User: Which surface of the target does this minibinder cover? The target is the EVH1-like domain of a barley PP4R3 protein.

Target sequence: MPGKKNAEPEPAPATAAFPPQLPPMPRAKVFRLNDGGGWDDYGAGLVTVDYLEGLASAHEAVLAVIDAEDKEAMLLHRITPDDIYRRHRGTLISWSDPVSGMTLSLSFRDAAACSDVWDTICQVQRKLRPDS

Starting binder, 78 residues: QNEKDYTPAEKELIKTVEKNKNWWEIEENPKTPEQKAKRKARRKKYKKKRKEMKKLPMFQRVGPEPMRRFMKKYGLKQ

Co-folded model of the target and the binder:
């Protein structure tokens, strides 16, 4: 039976459609704290922390989670110096948005990925509030 | 902050994550038709939750122009 090798189609695999100049984006699952004290699962995506283009001052940065299969942003959170981030067990980052009152978390597959994102958030916050 | 003074929400988060440890394998590399169907059903539920989440003030704090530039840089859909 000849195999149906109709090409290496480009189904919605995570990597095929992202611009090649982007840094690696670690995977994490997004959770949101609900009114019952549990955590609602919003699925996994690719995490990036970046400055907004054209407004790349020290005051404009974003933490985003991207669904690699449908290319939608799952979470888009503007980082401010007032945000308080907490880290747990080396693989979890959580925070509350003081304007909306929502509490969110990211669960990374491994601690190295979590550390990279954590360090980047901290670096961004320092640039948003340079003390000297 | 390695010392843990976990709040009730943080304790619950840890429990939730521990229950889902092998979820990553099914999410990234489903092998059986049952696993593939389970993953597809979960993604359908996630998409519903995400549509509601996009209407929240958190997503609106990034203005439309910076949002459009970010989406273009990362090749994203609205």
């Amino acid at each position: 039976m000849p195999g149906k090798k109709n090409a290496e189609p480009e189904p919605a695999p995570a990597t095929a459609a992202f611009p090649p100049q982007l840094p690696p984006m670690p995977r994490a699952k997004v959770f949101r704290l609900n009114d019952g004290g549990g955590w609602d699962d919003y699925g996994a995506g690719l995490v990036t922390v970046d400055y907004l283009e054209g407004l790349a001052s020290a005051h404009e940065a974003v933490l985003a989670v991207i669904d690699a299969e449908d290319k939608e942003a799952m979470l888009l959170h503007r980082i401010t110096p007032d945000d308080i981030y907490r880290r747990h067990r080396g693989t979890l980052i959580s925070w509350s948005d003081p304007v909306s009152g929502m509490t969110l978390s990211l669960s990374f597959r491994d601690a190295a990925a979590c550390s990279d994102v954590w360090d980047t958030i901290c670096q961004v916050q320092r640039k948003l509030r340079p003390d000297s | 902050q390695n010392e843990k003074d976990y709040t009730p929400a943080e304790k619950e988060l840890i429990k939730t994550v521990e229950k889902n440890k092998n979820w990553w394998e099914i999410e990234e590399n489903p092998k059986t038709p049952e696993q593939k169907a389970k993953r597809k059903a979960r993604r359908k539920k996630y998409k519903k939750k995400r549509k509601e989440m996009k209407k929240l003030p958190m997503f609106q704090r990034v203005g439309p122009e910076p949002m459009r530039r970010f989406m273009k840089k990362y090749g994203l859909k609205q």

Advisor: It wraps around a surface made mostly of strands. Binder helix 1 lies over the target's Phe31 and Trp39, helix 2 follows an acidic stretch from Asp41 to Glu72, and helices 3 and 4 cover a nonpolar region around target Leu76. All structures and binding outcomes here are computed, and none is measured.

User: What happens to the binder with p.Glu25Ile, p.Lys49Glu and p.Phe70Trp?

Advisor: The modelled interface deteriorates. Binder Glu49 loses lysine's hydrogen bond to the backbone of target Asp41 and sits near the like-charged Asp40. Trp70 reaches target Ile66 but leaves Thr48 and Val62, while position 25 makes no lasting contact either way. Repulsion or the larger ring could be responsible.

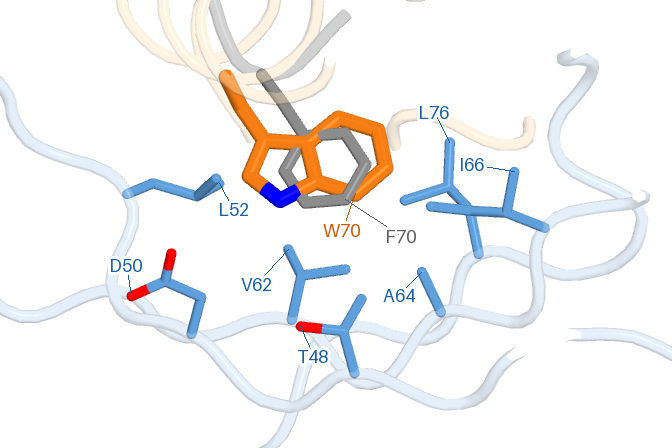
The p.Phe70Trp change near target Thr48, Val62 and Ile66, with the old side chain gray, the new one orange and target residues blue. In every panel, a dashed line is a polar contact in that particular model; only those that persist from model to model count as bonds in the text.

User: What about p.Arg39Lys with p.Tyr74Gln?

Advisor: The pair is predicted to be deleterious. Binder Lys39 retains the salt bridge to target Glu69. Gln74 preserves the hydrogen bonds to target Thr48 and Asp50, but loses the ring's contacts with Leu22, Met25 and Ile66, a plausible cost.

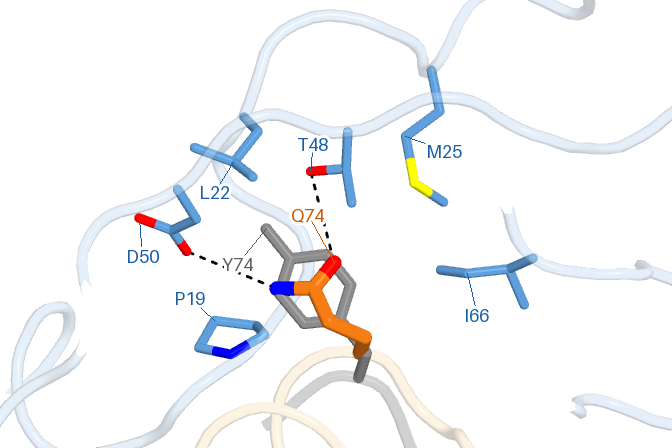
The p.Tyr74Gln change with target Leu22, Met25, Thr48, Asp50 and Ile66.

User: And p.Arg43Asp alone?

Advisor: The modelled interface deteriorates. Binder Arg43 forms salt bridges with target Asp67, Glu69 and Asp70, whereas aspartate makes no lasting contact. This acidic cluster appears to want a long, positive partner.

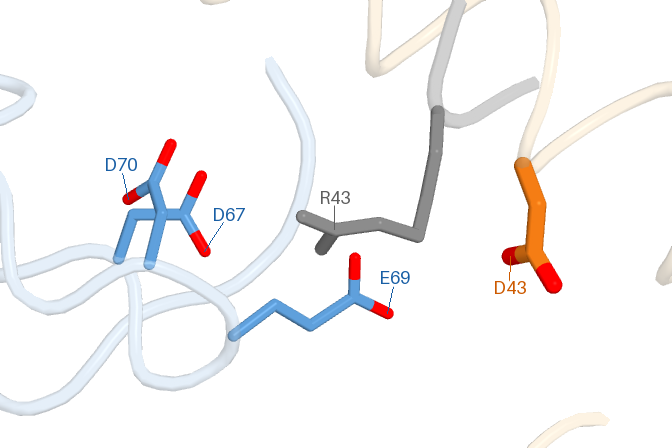
The p.Arg43Asp change with target Asp67, Glu69 and Asp70.

User: How does p.Met67Arg fare?

Advisor: It is predicted to be beneficial and gives the best design so far. Both side chains rest against target Leu76, as arginine's long carbon stem allows. Binder Met71 and Leu76 gain contact with target Ala73, but other contacts disappear, so the cause is unclear.

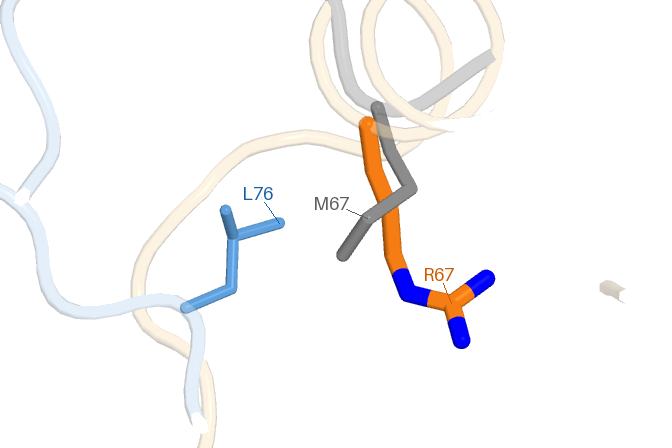
The p.Met67Arg change beside target Leu76.

User: On that design, what does p.Arg69Glu do?

Advisor: The prediction is neutral, so it is not kept. Binder Glu69 still hydrogen-bonds to the backbone of target Glu53 and now leans against that residue and Leu52. A backbone partner may explain why either charge is tolerated.

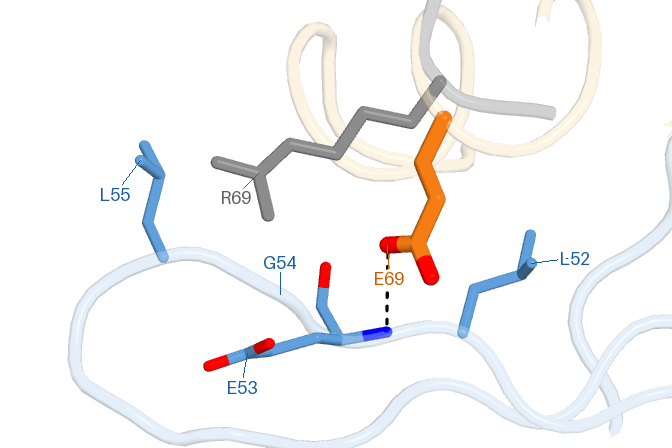
The p.Arg69Glu change with target Leu52 and Glu53.

User: What about p.Glu28Tyr?

Advisor: The modelled interface holds steady, and the change is dropped. Binder Glu28's salt bridges to target Arg27 and Arg109 give way to a hydrogen bond with Arg27 and contact with Ala12, apparently an even exchange.

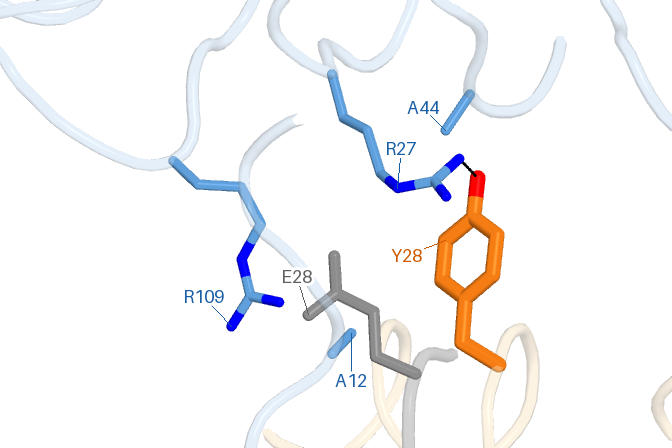
The p.Glu28Tyr change with target Ala12, Arg27 and Arg109.

User: How do p.Trp24Leu and p.Arg67Tyr fare together?

Advisor: They are predicted to be deleterious. Binder Leu24 keeps target Arg109 but loses tryptophan's contacts with Arg27, Ala28 and Ala44. Tyr67 still touches target Leu76, though it removes the arginine that helped earlier. The step cannot separate these effects.

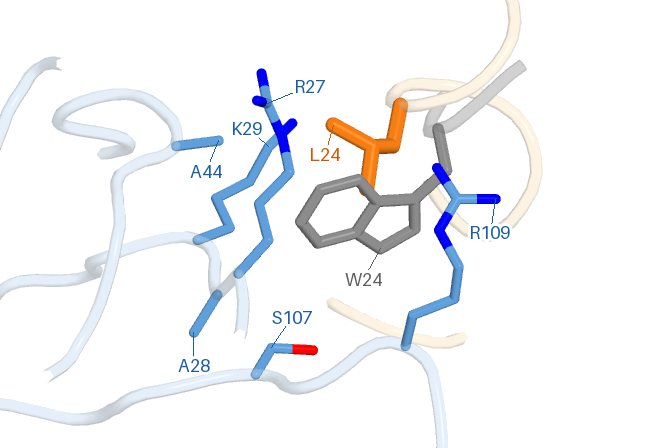
The p.Trp24Leu change with target Arg27, Ala28, Ala44 and Arg109.

User: And p.Glu12Asp, p.Ile14Val and p.Lys73Arg?

Advisor: The set is predicted to be neutral and is left behind. Each change conserves its chemistry and partner: binder Asp12 touches target Trp39, Val14 touches target Arg89, and Arg73 maintains the salt bridge to target Asp50.

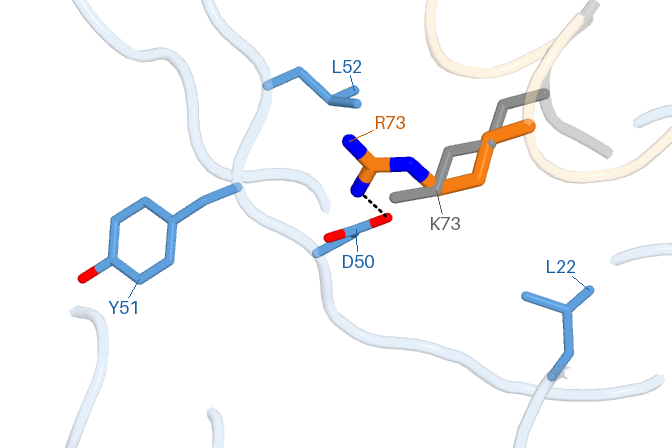
The p.Lys73Arg change near target Leu22 and Asp50.

User: What comes of p.Arg50Leu, p.Arg61Asn and p.Tyr74Arg?

Advisor: The modelled interface deteriorates. Binder Leu50 gives up a salt bridge to target Asp67 and a hydrogen bond to the Tyr42 backbone. Asn61 trades a salt bridge to target Asp97 for backbone hydrogen bonds. Arg74 pairs with target Asp50 but leaves Leu22, Met25 and Ile66. Any of these losses could matter.

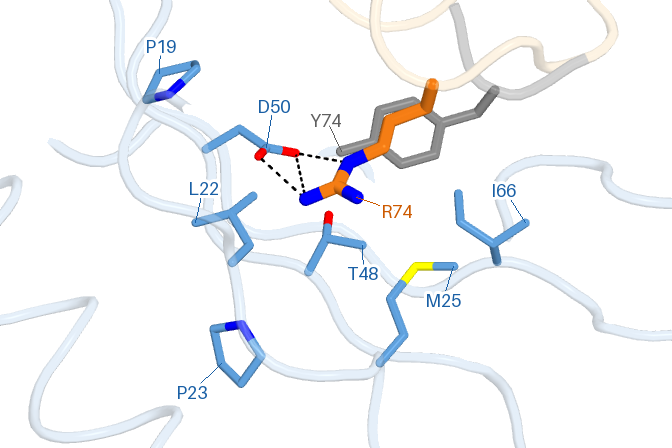
The p.Tyr74Arg change with target Leu22, Met25, Asp50 and Ile66.

User: What about p.Arg39Lys with p.Lys49Arg?

Advisor: This step is predicted to be deleterious. Binder Lys39 still pairs with target Glu69, and Arg49 adds a salt bridge to target Asp40 while keeping lysine's contacts. Binder Trp23 slips off target Gly43, but the contacts offer little explanation.

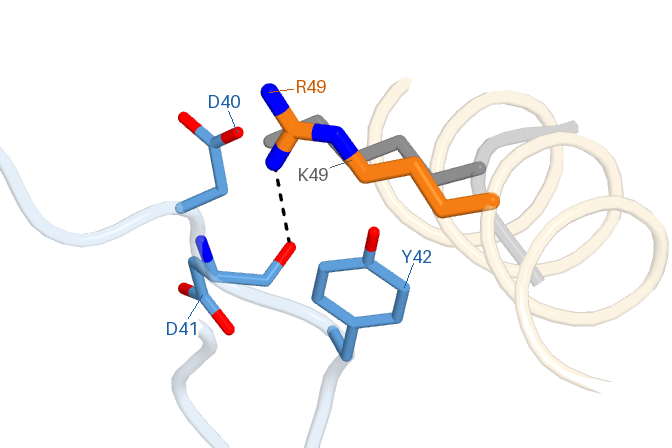
The p.Lys49Arg change with target Asp40, Asp41 and Tyr42.

User: And p.Gln1Tyr, p.Glu28Arg and p.Leu56Trp?

Advisor: The modelled interface is essentially unchanged, and none is kept. Binder Trp56 extends beyond target Met102 to Arg32, Tyr42, Leu75 and Leu104. Arg28 loses glutamate's salt bridges and faces the positive target Arg109, while position 1 stays unengaged. Gain and loss may cancel.

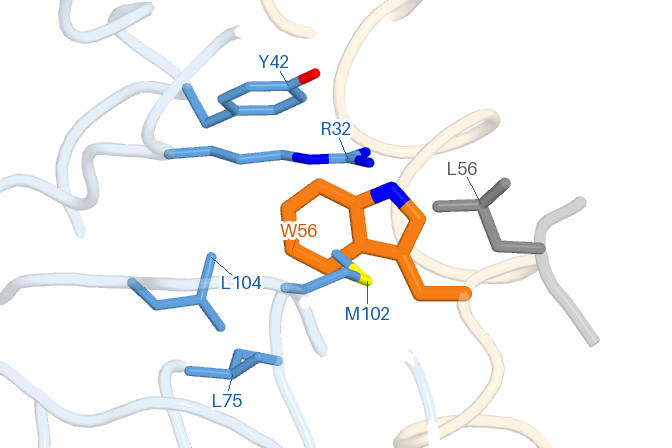
The p.Leu56Trp change with target Arg32, Tyr42, Leu75, Met102 and Leu104.

User: What does p.Tyr46Lys do alone?

Advisor: It makes the modelled interface deteriorate. Binder Lys46 still lies along target Asp41, Tyr42 and Gly43, and a salt bridge replaces the hydrogen bond to Asp41. However, binder Lys47 loses its salt bridge to target Asp70, and Trp23 and Trp24 each lose a contact. The added charge may unsettle its neighbours.

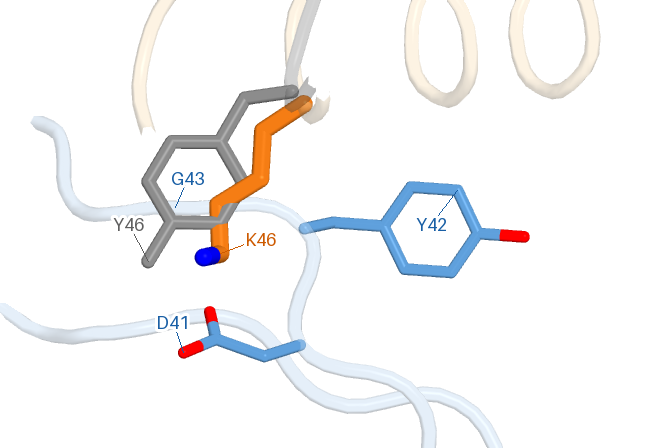
The p.Tyr46Lys change with target Asp41, Tyr42 and Gly43.

User: How about p.Glu12Lys with p.Tyr46Ser?

Advisor: Together they are predicted to be neutral and are not retained. Binder Lys12 touches target Gly38 as well as Trp39. Ser46 reaches only target Tyr42, while binder Trp23 gains a hydrogen bond to target Asp41. The ring at position 46 thus seems dispensable in this combination.

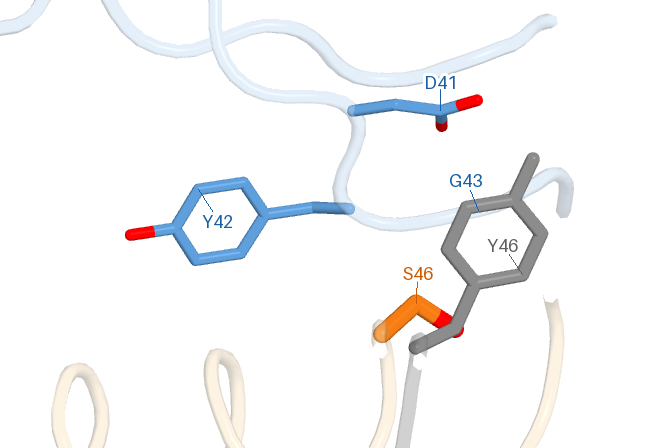
The p.Tyr46Ser change with target Asp41, Tyr42 and Gly43.

User: What happens with p.Gln1Trp, p.Thr16Phe and p.Tyr74Arg?

Advisor: The modelled interface deteriorates sharply. Binder Trp1 finds no stable partner, and Phe16 touches target Phe31 as threonine does. Arg74 again pairs with target Asp50 at the expense of Leu22, Met25 and Ile66. That recurring loss is a likely contributor, though the bulkier Phe16 may add strain.

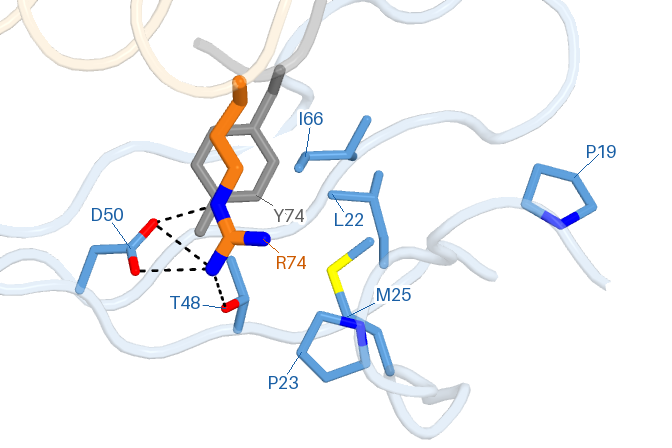
The p.Tyr74Arg change with target Leu22, Met25, Thr48, Asp50 and Ile66.

User: And p.Glu12Gln with p.Leu56Ser?

Advisor: The modelled interface improves, making this the best design so far. Binder Gln12 stays against target Trp39, and Ser56 against target Met102. Nearby, binder Met53 gains target Leu75 and Met58 regains target His77. The smaller serine may let its neighbours settle, but neither change is isolated.

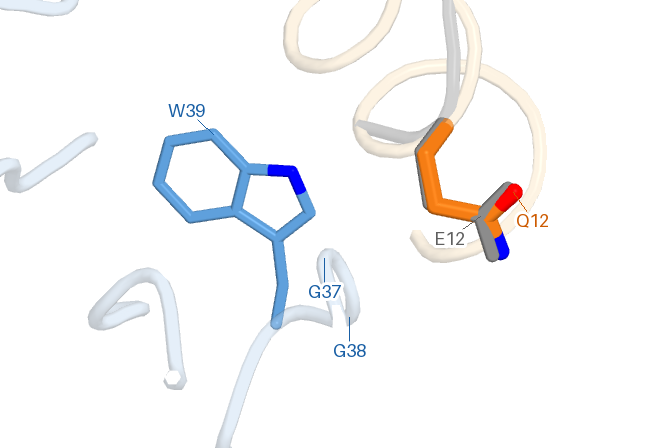
The p.Glu12Gln change with target Gly37, Gly38 and Trp39.

User: From there, what do p.Trp24Gln, p.Lys45Ile and p.Lys49Arg do?

Advisor: They are predicted to be beneficial, and all carry forward. Binder Gln24 keeps only target Lys29 from tryptophan's broad footprint, but Asn20 now engages target Phe31 and Asp41, and Glu27 pairs with target Lys29. Arg49 adds contact with target Asp40, while position 45 has no lasting partner before or after. Helix 1 may sit better, though the credit cannot be divided.

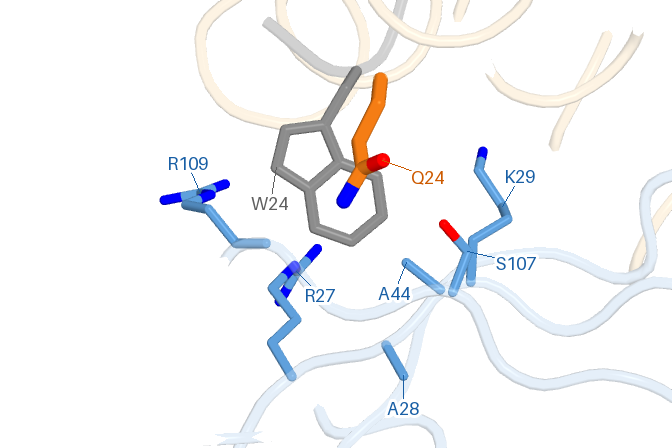
The p.Trp24Gln change with target Arg27, Lys29, Ala44 and Arg109.

User: What about p.Leu13Ile, p.Asn20Thr and p.Arg49Tyr?

Advisor: The prediction is neutral, so the best design so far stands. Binder Ile13 fills leucine's place among target Phe31, Trp39, Leu92 and Ser105. Thr20 only grazes target Phe31, and Tyr49 lies against target Asp41 and Tyr42. Both lose hydrogen bonds to Asp41, with no evident net cost.

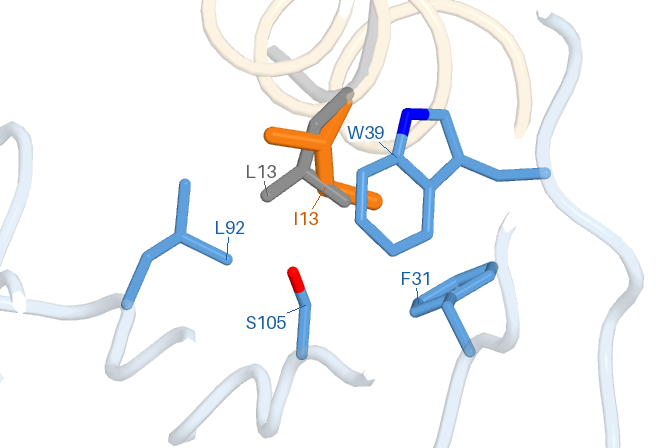
The p.Leu13Ile change with target Phe31, Trp39, Leu92 and Ser105.

User: And p.Tyr6Ala with p.Ser56Thr?

Advisor: The modelled interface stays level, and neither is kept. Binder Ala6 merely brushes target His88, where tyrosine rests, and Thr56 maintains contact with target Met102. New polar contacts to target Arg86 and Arg89 may compensate for the missing ring.

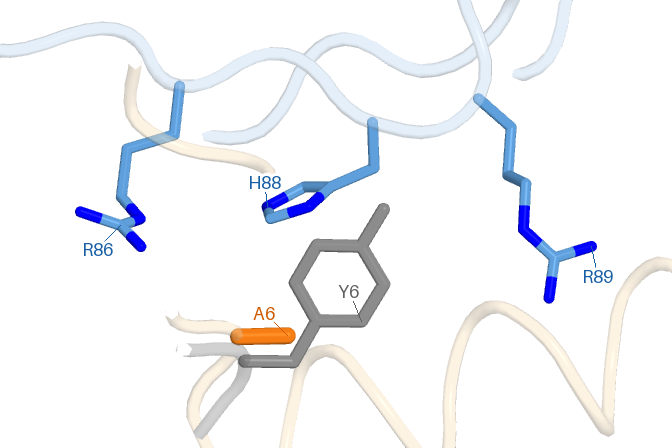
The p.Tyr6Ala change with target Arg86, His88 and Arg89.

User: How does p.Glu10Ile fare?

Advisor: It is predicted to be neutral and is dropped. Binder Ile10 stays against target His88 but loses the salt bridge to Arg86, suggesting that this charge pair contributes little.

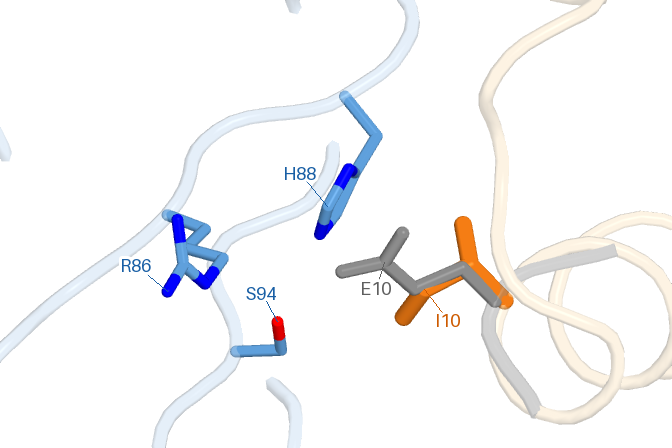
The p.Glu10Ile change with target Arg86, His88 and Ser94.

User: Which design comes out best overall?

Advisor: The one carrying p.Glu12Gln, p.Trp24Gln, p.Lys45Ile, p.Lys49Arg, p.Leu56Ser and p.Met67Arg. Its modelled interface improves greatly over the start and is predicted with confidence.

Its sequence: QNEKDYTPAEKQLIKTVEKNKNWQEIEENPKTPEQKAKRKARRKIYKKRRKEMKKSPMFQRVGPEPRRRFMKKYGLKQ

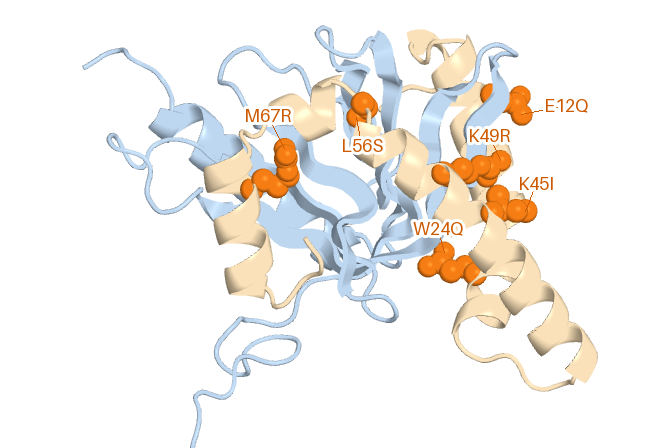
The final complex, with the target pale blue, the binder pale orange and side chains that differ from the start as orange spheres.

User: So what does this target want from a binder?

Advisor: The predictions favor nonpolar contacts on either side of a positively charged helix 2. Binder Leu13 and Val17 cover target Phe31 and Leu92, with isoleucine also tolerated at 13. Binder Met58, Phe59 and Phe70 cover the region around target Leu75 and Leu76, although the first two are never varied. Binder Tyr74 combines a ring against target Leu22, Met25 and Ile66 with hydrogen bonds to Thr48 and Asp50, and every step replacing it is predicted to be deleterious, always alongside other changes.

The target's Asp67, Glu69 and Asp70 cluster favors arginine at binder position 43, and probably at 50. Arginine is also preferred over methionine at 67. Glutamine at 12 and 24 and serine at 56 are favored within their combinations, while positions 10, 28 and 69 tolerate quite different chemistry.

The predictions argue against aspartate at binder position 43 and lysine at 46 and, less directly, against glutamate at 49, lysine at 39 and glutamine or arginine at 74. They do not reward an extra salt bridge or a larger side chain for its own sake.